Editing an antibody against a DUF551 domain-containing protein

The target is a DUF551 domain-containing protein: MDDNGNQWVNVEHRLPESKEGMWSKEVIALTDTGDVFKLSCMGSYWQRTKAFIDSGASKVTHWMPLNYPDD

The starting antibody Fv, with heavy (H:) and light (L:) chains each numbered sequentially: VH: QVQLVQSGAEVKKPGSSVKVSCKSSGGIFNNNAISWVRQAPGQGLDWMGGIIATVDYTAYAQKFQGRVTISADIFSNTAYMELNSLTSEDTAVYFCARGPITPHGVIMDVWGQGTTVTVSS VL: QSALTQPPAVSGTPGQRVTISCSGSDSSFAGKRVNWYQQFPGTAPKLLIYSNNQRPSVVPDRFSGSKSGTSASLAISGLQSEDEAEYYCAAPHGNVLGAVFGGGTQLTVL

Modelled complex:
Amino acid sequence: MDDNGNQWVNVEHRLPESKEGMWSKEVIALTDTGDVFKLSCMGSYWQRTKAFIDSGASKVTHWMPLNYPDD
Amino acid sequence: QVQLVQSGAEVKKPGSSVKVSCKSSGGIFNNNAISWVRQAPGQGLDWMGGIIATVDYTAYAQKFQGRVTISADIFSNTAYMELNSLTSEDTAVYFCARGPITPHGVIMDVWGQGTTVTVSS
Amino acid sequence: QSALTQPPAVSGTPGQRVTISCSGSDSSFAGKRVNWYQQFPGTAPKLLIYSNNQRPSVVPDRFSGSKSGTSASLAISGLQSEDEAEYYCAAPHGNVLGAVFGGGTQLTVL
Repeated sequence: MDDNGNQWVNVEHRLPESKEGMWSKEVIALTDTGDVFKLSCMGSYWQRTKAFIDSGASKVTHWMPLNYPDD
Repeated sequence: QVQLVQSGAEVKKPGSSVKVSCKSSGGIFNNNAISWVRQAPGQGLDWMGGIIATVDYTAYAQKFQGRVTISADIFSNTAYMELNSLTSEDTAVYFCARGPITPHGVIMDVWGQGTTVTVSS
Repeated sequence: QSALTQPPAVSGTPGQRVTISCSGSDSSFAGKRVNWYQQFPGTAPKLLIYSNNQRPSVVPDRFSGSKSGTSASLAISGLQSEDEAEYYCAAPHGNVLGAVFGGGTQLTVL
């Protein structure tokens, strides 16, 4: 069985690229509550949107890139 | 309790397209994926594609890439699957299913009743 | 080729324990979690087991699942005539939403 295509990236293995002091490009983030949001991160710090806070999530566990045309 | 209700049976000619709807009661798109799975007569289950509507992410099985379009309207809680360039090989029951998104895949815990699509000349 | 391998048919008598196997052909299957679905003729599939061995509360505890390496198994103890159905295993494939199903196993209760 061959797994090709977009896969979840564990935050413990790799984070979205960001320059120091800047937010990453927005990504699809999976949280510890099983919720999925569009979020950015700055280093290891993940954006705390109202939706994120209201969900009761405490951390992002996995992420994957958005399917936007630009790189 | 979440239920998925699909549009009615369709009879189509070769070369045409079909669009099947899948309406959810009660917030199906929150934290869930919608999957489309078909079953030809006497055959097994065949995953076609899916969507995470809240983040507008779609994915398709390689064998359907280019012929299938999956979309959703989060305001009406309805997902759609459109299959183009139909042939008799596309005669099947088309199911939608929903369930939690996990790092280890999607769990399809609620299924629609199925939509029979018959392709004949 | 990405289908999971299941025996096409198994049978048992009421009260017996039967098992249905599900295997993948490559090493990536070993790290994957398997779901099981039950389907009666003319109806939609129903989730029976998820994440290898987890059972939804509505599913009787005589259904159980396990996975070891490249092989997963669904076990049905105390077999009943109403267990006669088609059973499918499924595993993640291709992308975060993708699934591949086994070919299905017809269970006949004699």

All structures and binding outcomes here are computer predictions, not laboratory measurements.

1. Problem: What happens on changing L:valine 96 to leucine? Solution: The design scores far below the start, which remains the current lead. L:Val96 forms a backbone hydrogen bond with target Asn6 and nestles against target Gln7, Trp8 and Met64. With leucine, the antibody cannot be placed reliably, suggesting that a longer side chain fits this spot poorly.

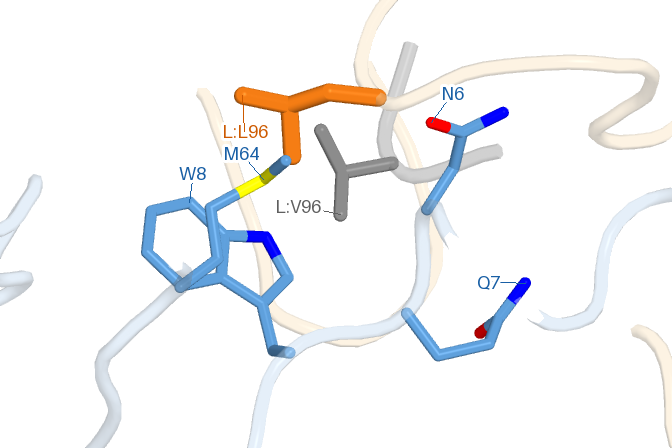
L:valine 96 to leucine near target Asn6, Gln7, Trp8 and Met64, with the old side chain gray, the new one orange and target residues blue. Throughout, dashed lines are the polar contacts of just the one model drawn; the text follows the consensus of the predictions, so the two can differ.

2. Problem: How does H:proline 103 to glycine fare? Solution: It is inferior by the score and is dropped. Proline rests against target Leu30 and His62, whereas glycine yields no dependable binding arrangement. Removing the ring probably costs both contact surface and loop stiffness.

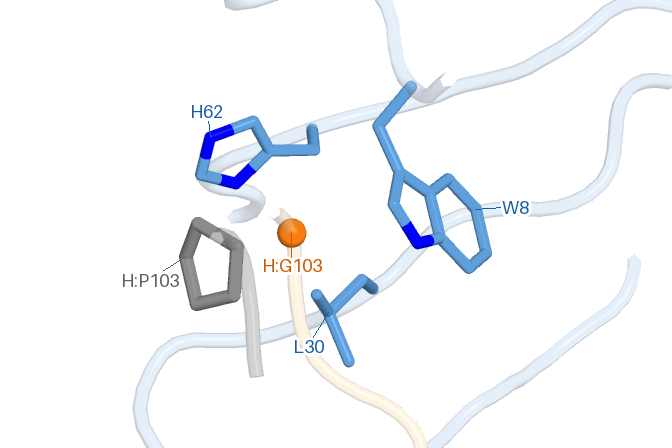
H:proline 103 to glycine, with target Trp8, Leu30 and His62.

3. Problem: What does L:serine 28 to arginine do? Solution: The modelled interface improves, and this design becomes the current lead. In the first light-chain binding loop, serine's hydrogen bond to the backbone of target Met1 gives way to a salt bridge with target Asp3. Positive charge plausibly suits the target's acidic N-terminus.

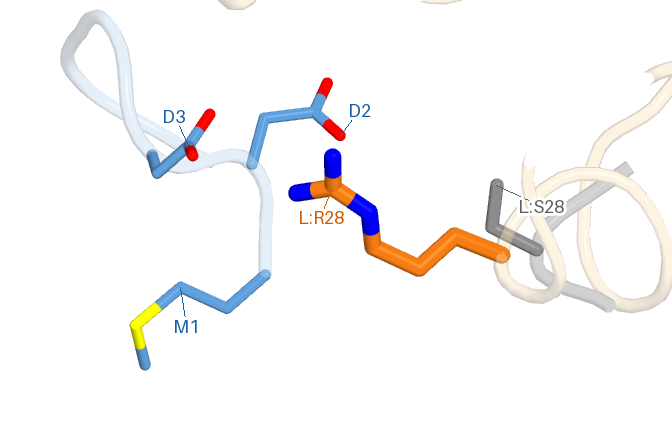
L:serine 28 to arginine, with target Met1, Asp2 and Asp3.

4. Problem: What comes of H:asparagine 31 to glutamine? Solution: It scores about level with the current lead and is not kept. Asparagine simply lies against target Asp35. The longer glutamine also touches target Gly34 and hydrogen bonds to target Asp35 and the Thr33 backbone, yet these extra contacts bring no clear gain.

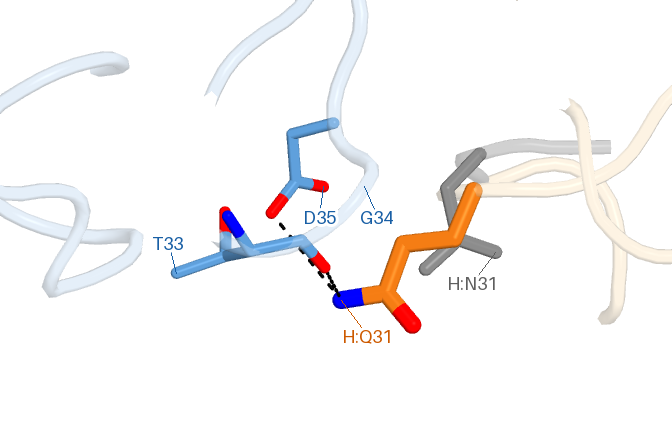
H:asparagine 31 to glutamine, with target Thr33, Gly34 and Asp35.

5. Problem: What follows from combining H:tyrosine 57 to threonine, L:lysine 32 to isoleucine, L:glycine 94 to serine and L:asparagine 95 to serine? Solution: The modelled interface deteriorates sharply, so the current lead stands. Beforehand, H:Tyr57 covers target Ile28 and Met64, L:Gly94 hydrogen bonds to target Gly5 and Gln7, L:Asn95 touches target Gly5, and L:Lys32 has no stable partner. Afterwards, no trustworthy complex emerges, and the blame cannot be assigned to one edit.

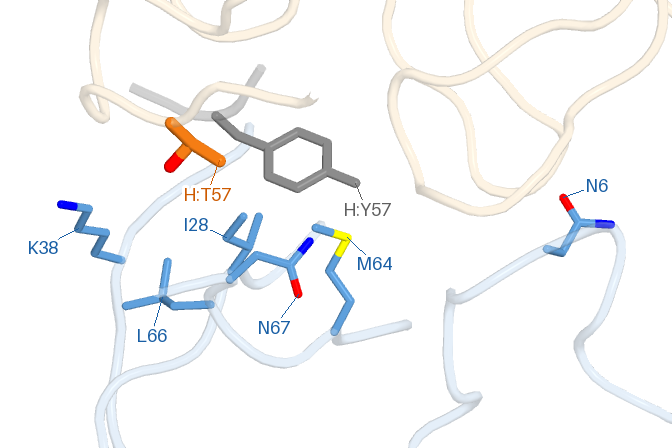
H:tyrosine 57 to threonine, with target residues including Ile28 and Met64.

6. Problem: What about H:asparagine 30 to serine, H:asparagine 31 to glutamine, L:aspartate 26 to phenylalanine and L:histidine 93 to arginine? Solution: Together they score above the current lead, and all four carry forward. L:Arg93 makes a salt bridge with target Asp2, which histidine only grazes. H:Gln31 repeats its contacts from step 4, while H:Ser30 and L:Phe26 newly brush target Asp35 and Asp2, respectively. The salt bridge to target Asp3 passes from L:Arg28 to L:Lys32. Better charge matching may explain the gain, though this step isolates no edit.

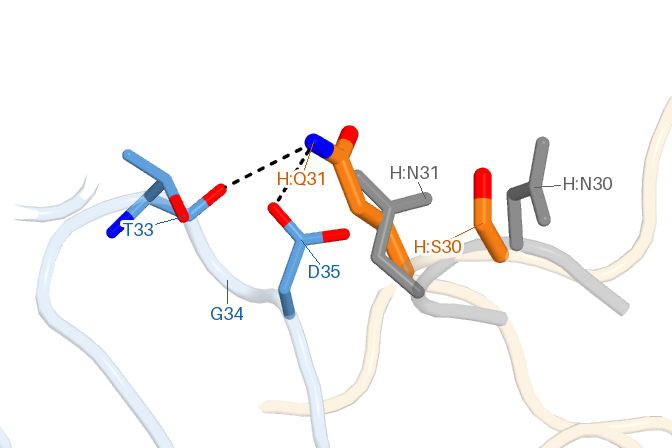
H:asparagine 31 to glutamine and H:asparagine 30 to serine, with target Thr33, Gly34 and Asp35.

7. Problem: How do H:glutamine 31 to asparagine, L:phenylalanine 26 to aspartate, L:arginine 33 to proline and L:arginine 93 to histidine perform together? Solution: They score below the current lead and are discarded. H:Asn31 lacks glutamine's hydrogen bonds, L:His93 gives up the salt bridge to target Asp2, and L:Asp26 loses touch with that residue. Neither L:Arg33 nor L:Pro33 has a lasting contact. Elsewhere, H:Ile101 parts from target Val36, and L:Gly94 loses its bond to target Asp3, so the cost may be spread across both chains.

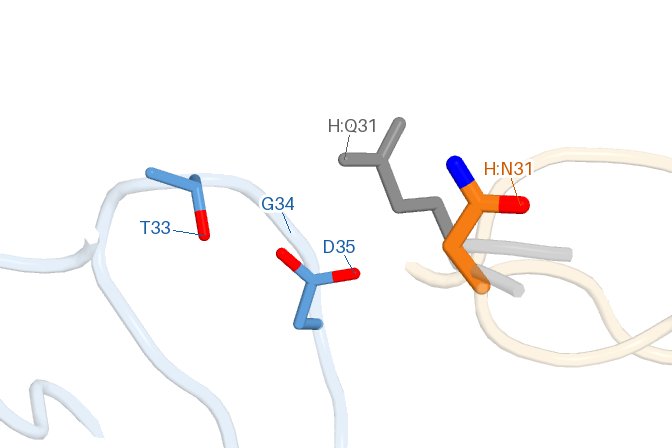
H:glutamine 31 to asparagine, with target Thr33, Gly34 and Asp35.

8. Problem: What results from H:glutamine 31 to alanine, L:arginine 28 to lysine, L:arginine 93 to glutamine and L:glycine 94 to aspartate? Solution: This set is far inferior by the score, and none of it stays. H:Ala31 merely leans on target Asp35, L:Lys28 skims target Asp2 instead of Asp3, and L:Gln93 forfeits the salt bridge. L:Asp94 keeps a backbone bond to target Gln7 but loses those to target Asp3 and Gly5. Making this loop more negative beside an acidic segment is a likely contributor.

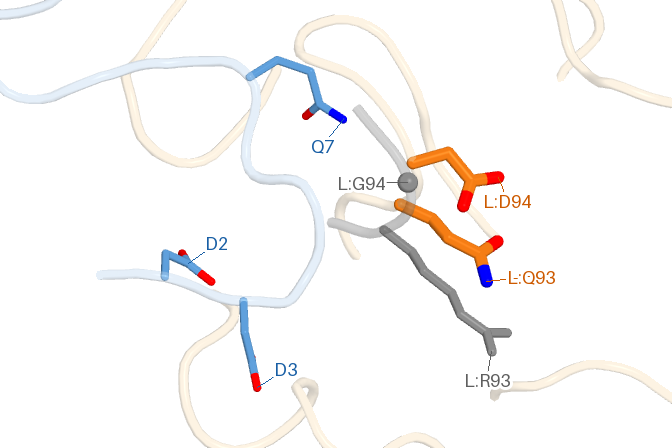
L:glycine 94 to aspartate and L:arginine 93 to glutamine, with target Asp2, Asp3 and Gln7.

9. Problem: What is the effect of L:phenylalanine 26 to asparagine? Solution: The modelled interface deteriorates, so phenylalanine stays. Its glancing contact with target Asp2 disappears with asparagine. The ring may help shape the loop, since so faint a contact hardly explains the result.

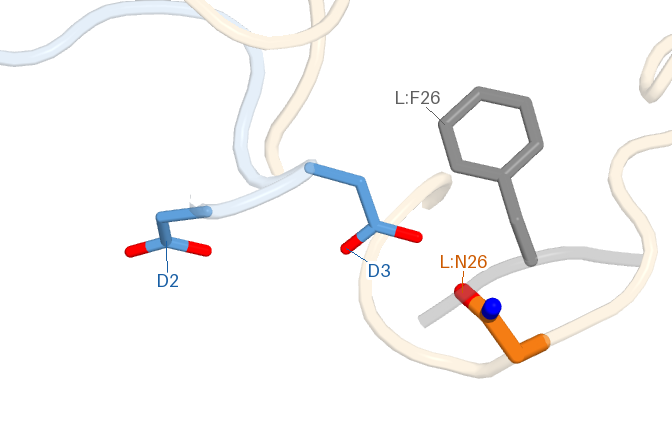
L:phenylalanine 26 to asparagine, with target Asp2 and Asp3.

10. Problem: How does L:asparagine 95 to serine do alone? Solution: The score is essentially unchanged, and the current lead is retained. Both small polar residues sit against target Gly5. This hints that the drop in step 5 comes from the other edits or their combination.

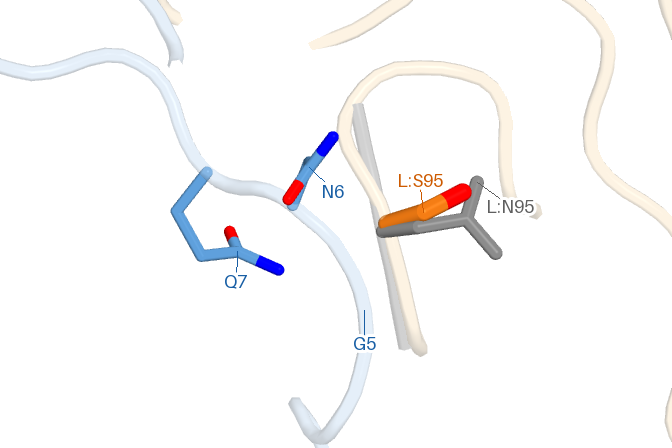
L:asparagine 95 to serine, with target Gly5, Asn6 and Gln7.

11. Problem: What happens with H:proline 100 to lysine? Solution: The design is superior by the score and takes over as the current lead. Neither residue, in the third heavy-chain binding loop, consistently touches the target, but H:Ser30 gains a hydrogen bond to target Asp35. The benefit seems indirect, perhaps arising from altered loop flexibility or added positive charge.

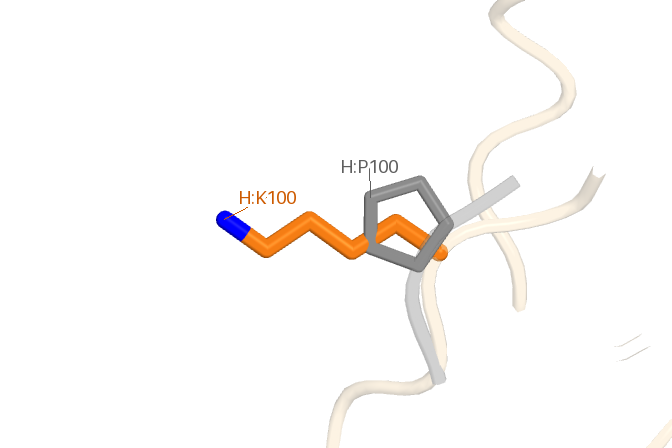
H:proline 100 to lysine, with no target residue near enough to draw.

12. Problem: What do H:serine 30 to arginine, H:tyrosine 57 to aspartate, L:lysine 32 to asparagine and L:asparagine 95 to proline produce? Solution: The result scores far below the current lead and is rejected. H:Arg30 gains a salt bridge with target Asp35 and a hydrogen bond to the backbone of target Ser55. However, H:Asp57 loses target Met64, L:Asn32 loses the bridge to target Asp3, and L:Pro95 only brushes target Gly5 and Asn6. The antibody shifts, separating H:Val55 from target Ile28, and L:Phe26 and L:Ser27 from target Asp2. The new bonds apparently cannot offset such widespread losses.

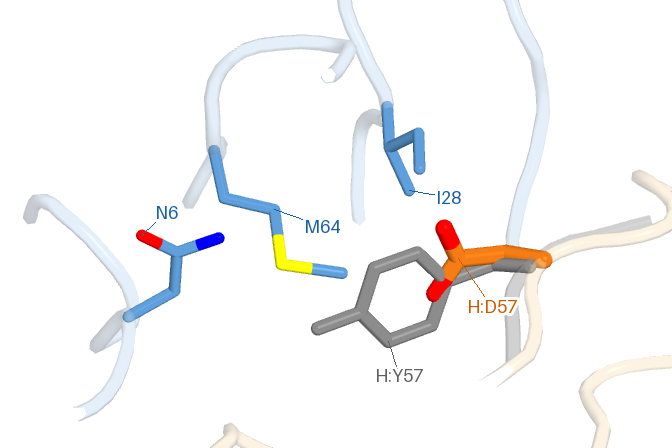
H:tyrosine 57 to aspartate, with target Asn6, Ile28 and Met64.

13. Problem: How does H:tyrosine 57 to isoleucine compare? Solution: The modelled interface deteriorates greatly, and tyrosine remains. Isoleucine still meets target Ile28 but misses Met64, while target Asp2 loses its packing with L:Phe26, hydrogen bond with L:Ser27 and salt bridge with L:Arg93. Being hydrophobic seems insufficient here without the reach of tyrosine's ring.

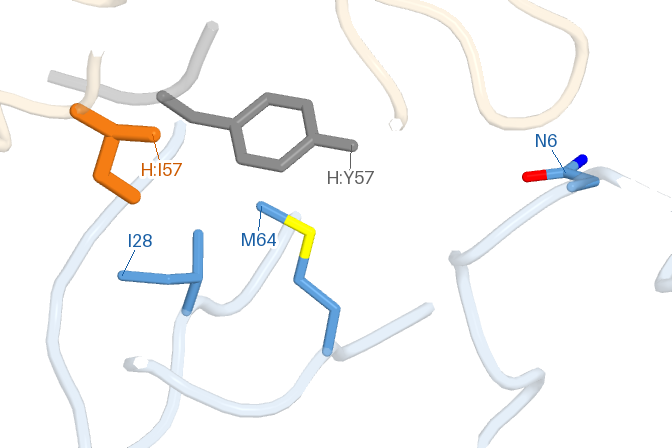
H:tyrosine 57 to isoleucine, with target Asn6, Ile28 and Met64.

14. Problem: What does L:valine 96 to asparagine bring? Solution: It scores far below the current lead, so valine is kept. Asparagine still touches target Gln7 and Met64 but loses target Trp8 and the backbone bond to Asn6. The antibody moves, and its first light-chain loop loses contacts with target Asp2 and Asp3. Together with step 1, this suggests a site suited to a compact, nonpolar side chain.

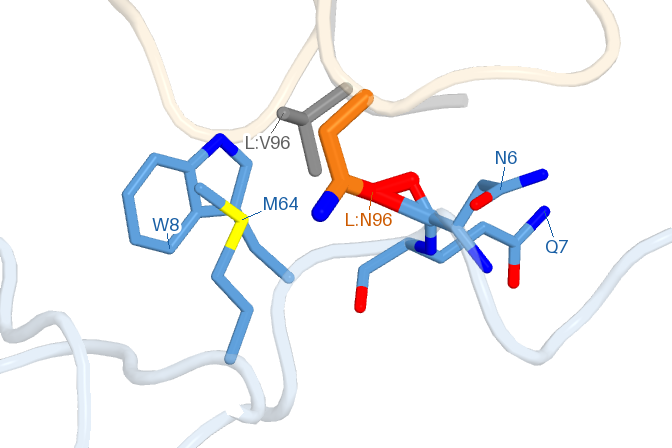
L:valine 96 to asparagine, with target Asn6, Gln7, Trp8 and Met64.

15. Problem: What comes of H:tyrosine 57 to leucine, L:arginine 93 to phenylalanine, L:glycine 94 to serine and L:valine 96 to isoleucine? Solution: The combination is inferior by the score and is set aside. H:Leu57 misses target Met64, and L:Phe93 lies along target Met1 to Asp3 without a salt bridge. L:Ser94 keeps backbone bonds to target Asp3 and Gly5 but loses those to Asp2, Asn4 and Gln7. Contacts from L:Phe26, L:Ser27 and L:Asn95 also vanish. L:Ile96 preserves valine's contacts, possibly because both branch near the backbone, but its own effect is not isolated.

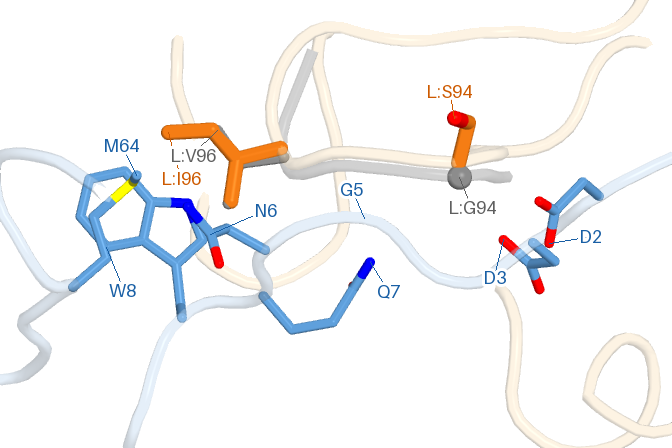
L:glycine 94 to serine and L:valine 96 to isoleucine, with target residues including Asp3, Gly5, Trp8 and Met64.

The best design comes from step 11, carries the edits of steps 3, 6 and 11, and scores far above the start: VH: QVQLVQSGAEVKKPGSSVKVSCKSSGGIFSQNAISWVRQAPGQGLDWMGGIIATVDYTAYAQKFQGRVTISADIFSNTAYMELNSLTSEDTAVYFCARGKITPHGVIMDVWGQGTTVTVSS VL: QSALTQPPAVSGTPGQRVTISCSGSFSRFAGKRVNWYQQFPGTAPKLLIYSNNQRPSVVPDRFSGSKSGTSASLAISGLQSEDEAEYYCAAPRGNVLGAVFGGGTQLTVL

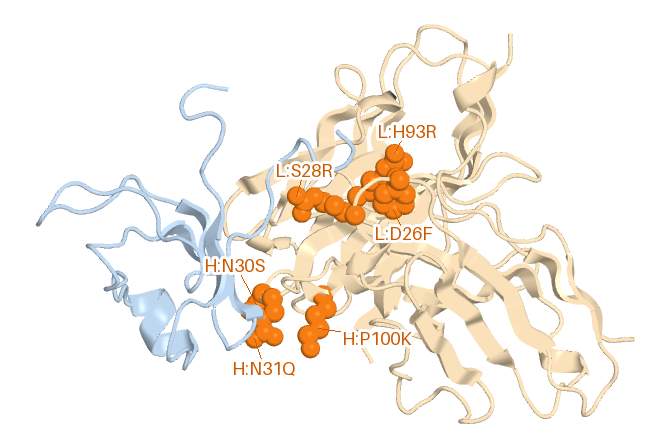
The final complex, with the target pale blue, the binder pale orange and side chains that differ from the start as orange spheres.

For this target, the predictions favor well-fitted hydrophobic contacts: the broad H:Tyr57 ring across target Ile28 and Met64, compact L:Val96 against target Trp8 and Met64, and rigid H:Pro103 on target Leu30 and His62. H:Ile52, H:Val55 and H:Ile101 add packing around target Val36, though no edit tests them.

Beside target Asp2 and Asp3, the predictions favor positive side chains, as in L:Arg28, L:Lys32 and L:Arg93, along with aromatic L:Phe26 and a small L:Gly94 whose backbone bonds to the target's N-terminal loop. Polar H:Ser30 and H:Gln31 complement target Asp35, and H:Lys100 is preferred to proline despite having no steady contact. Several of these preferences rest on combined edits and are less certain.

The predictions argue against shrinking H:Tyr57, replacing H:Pro103 with glycine, swapping L:Val96 for leucine or asparagine and, more tentatively, adding negative charge near the target's acidic N-terminus.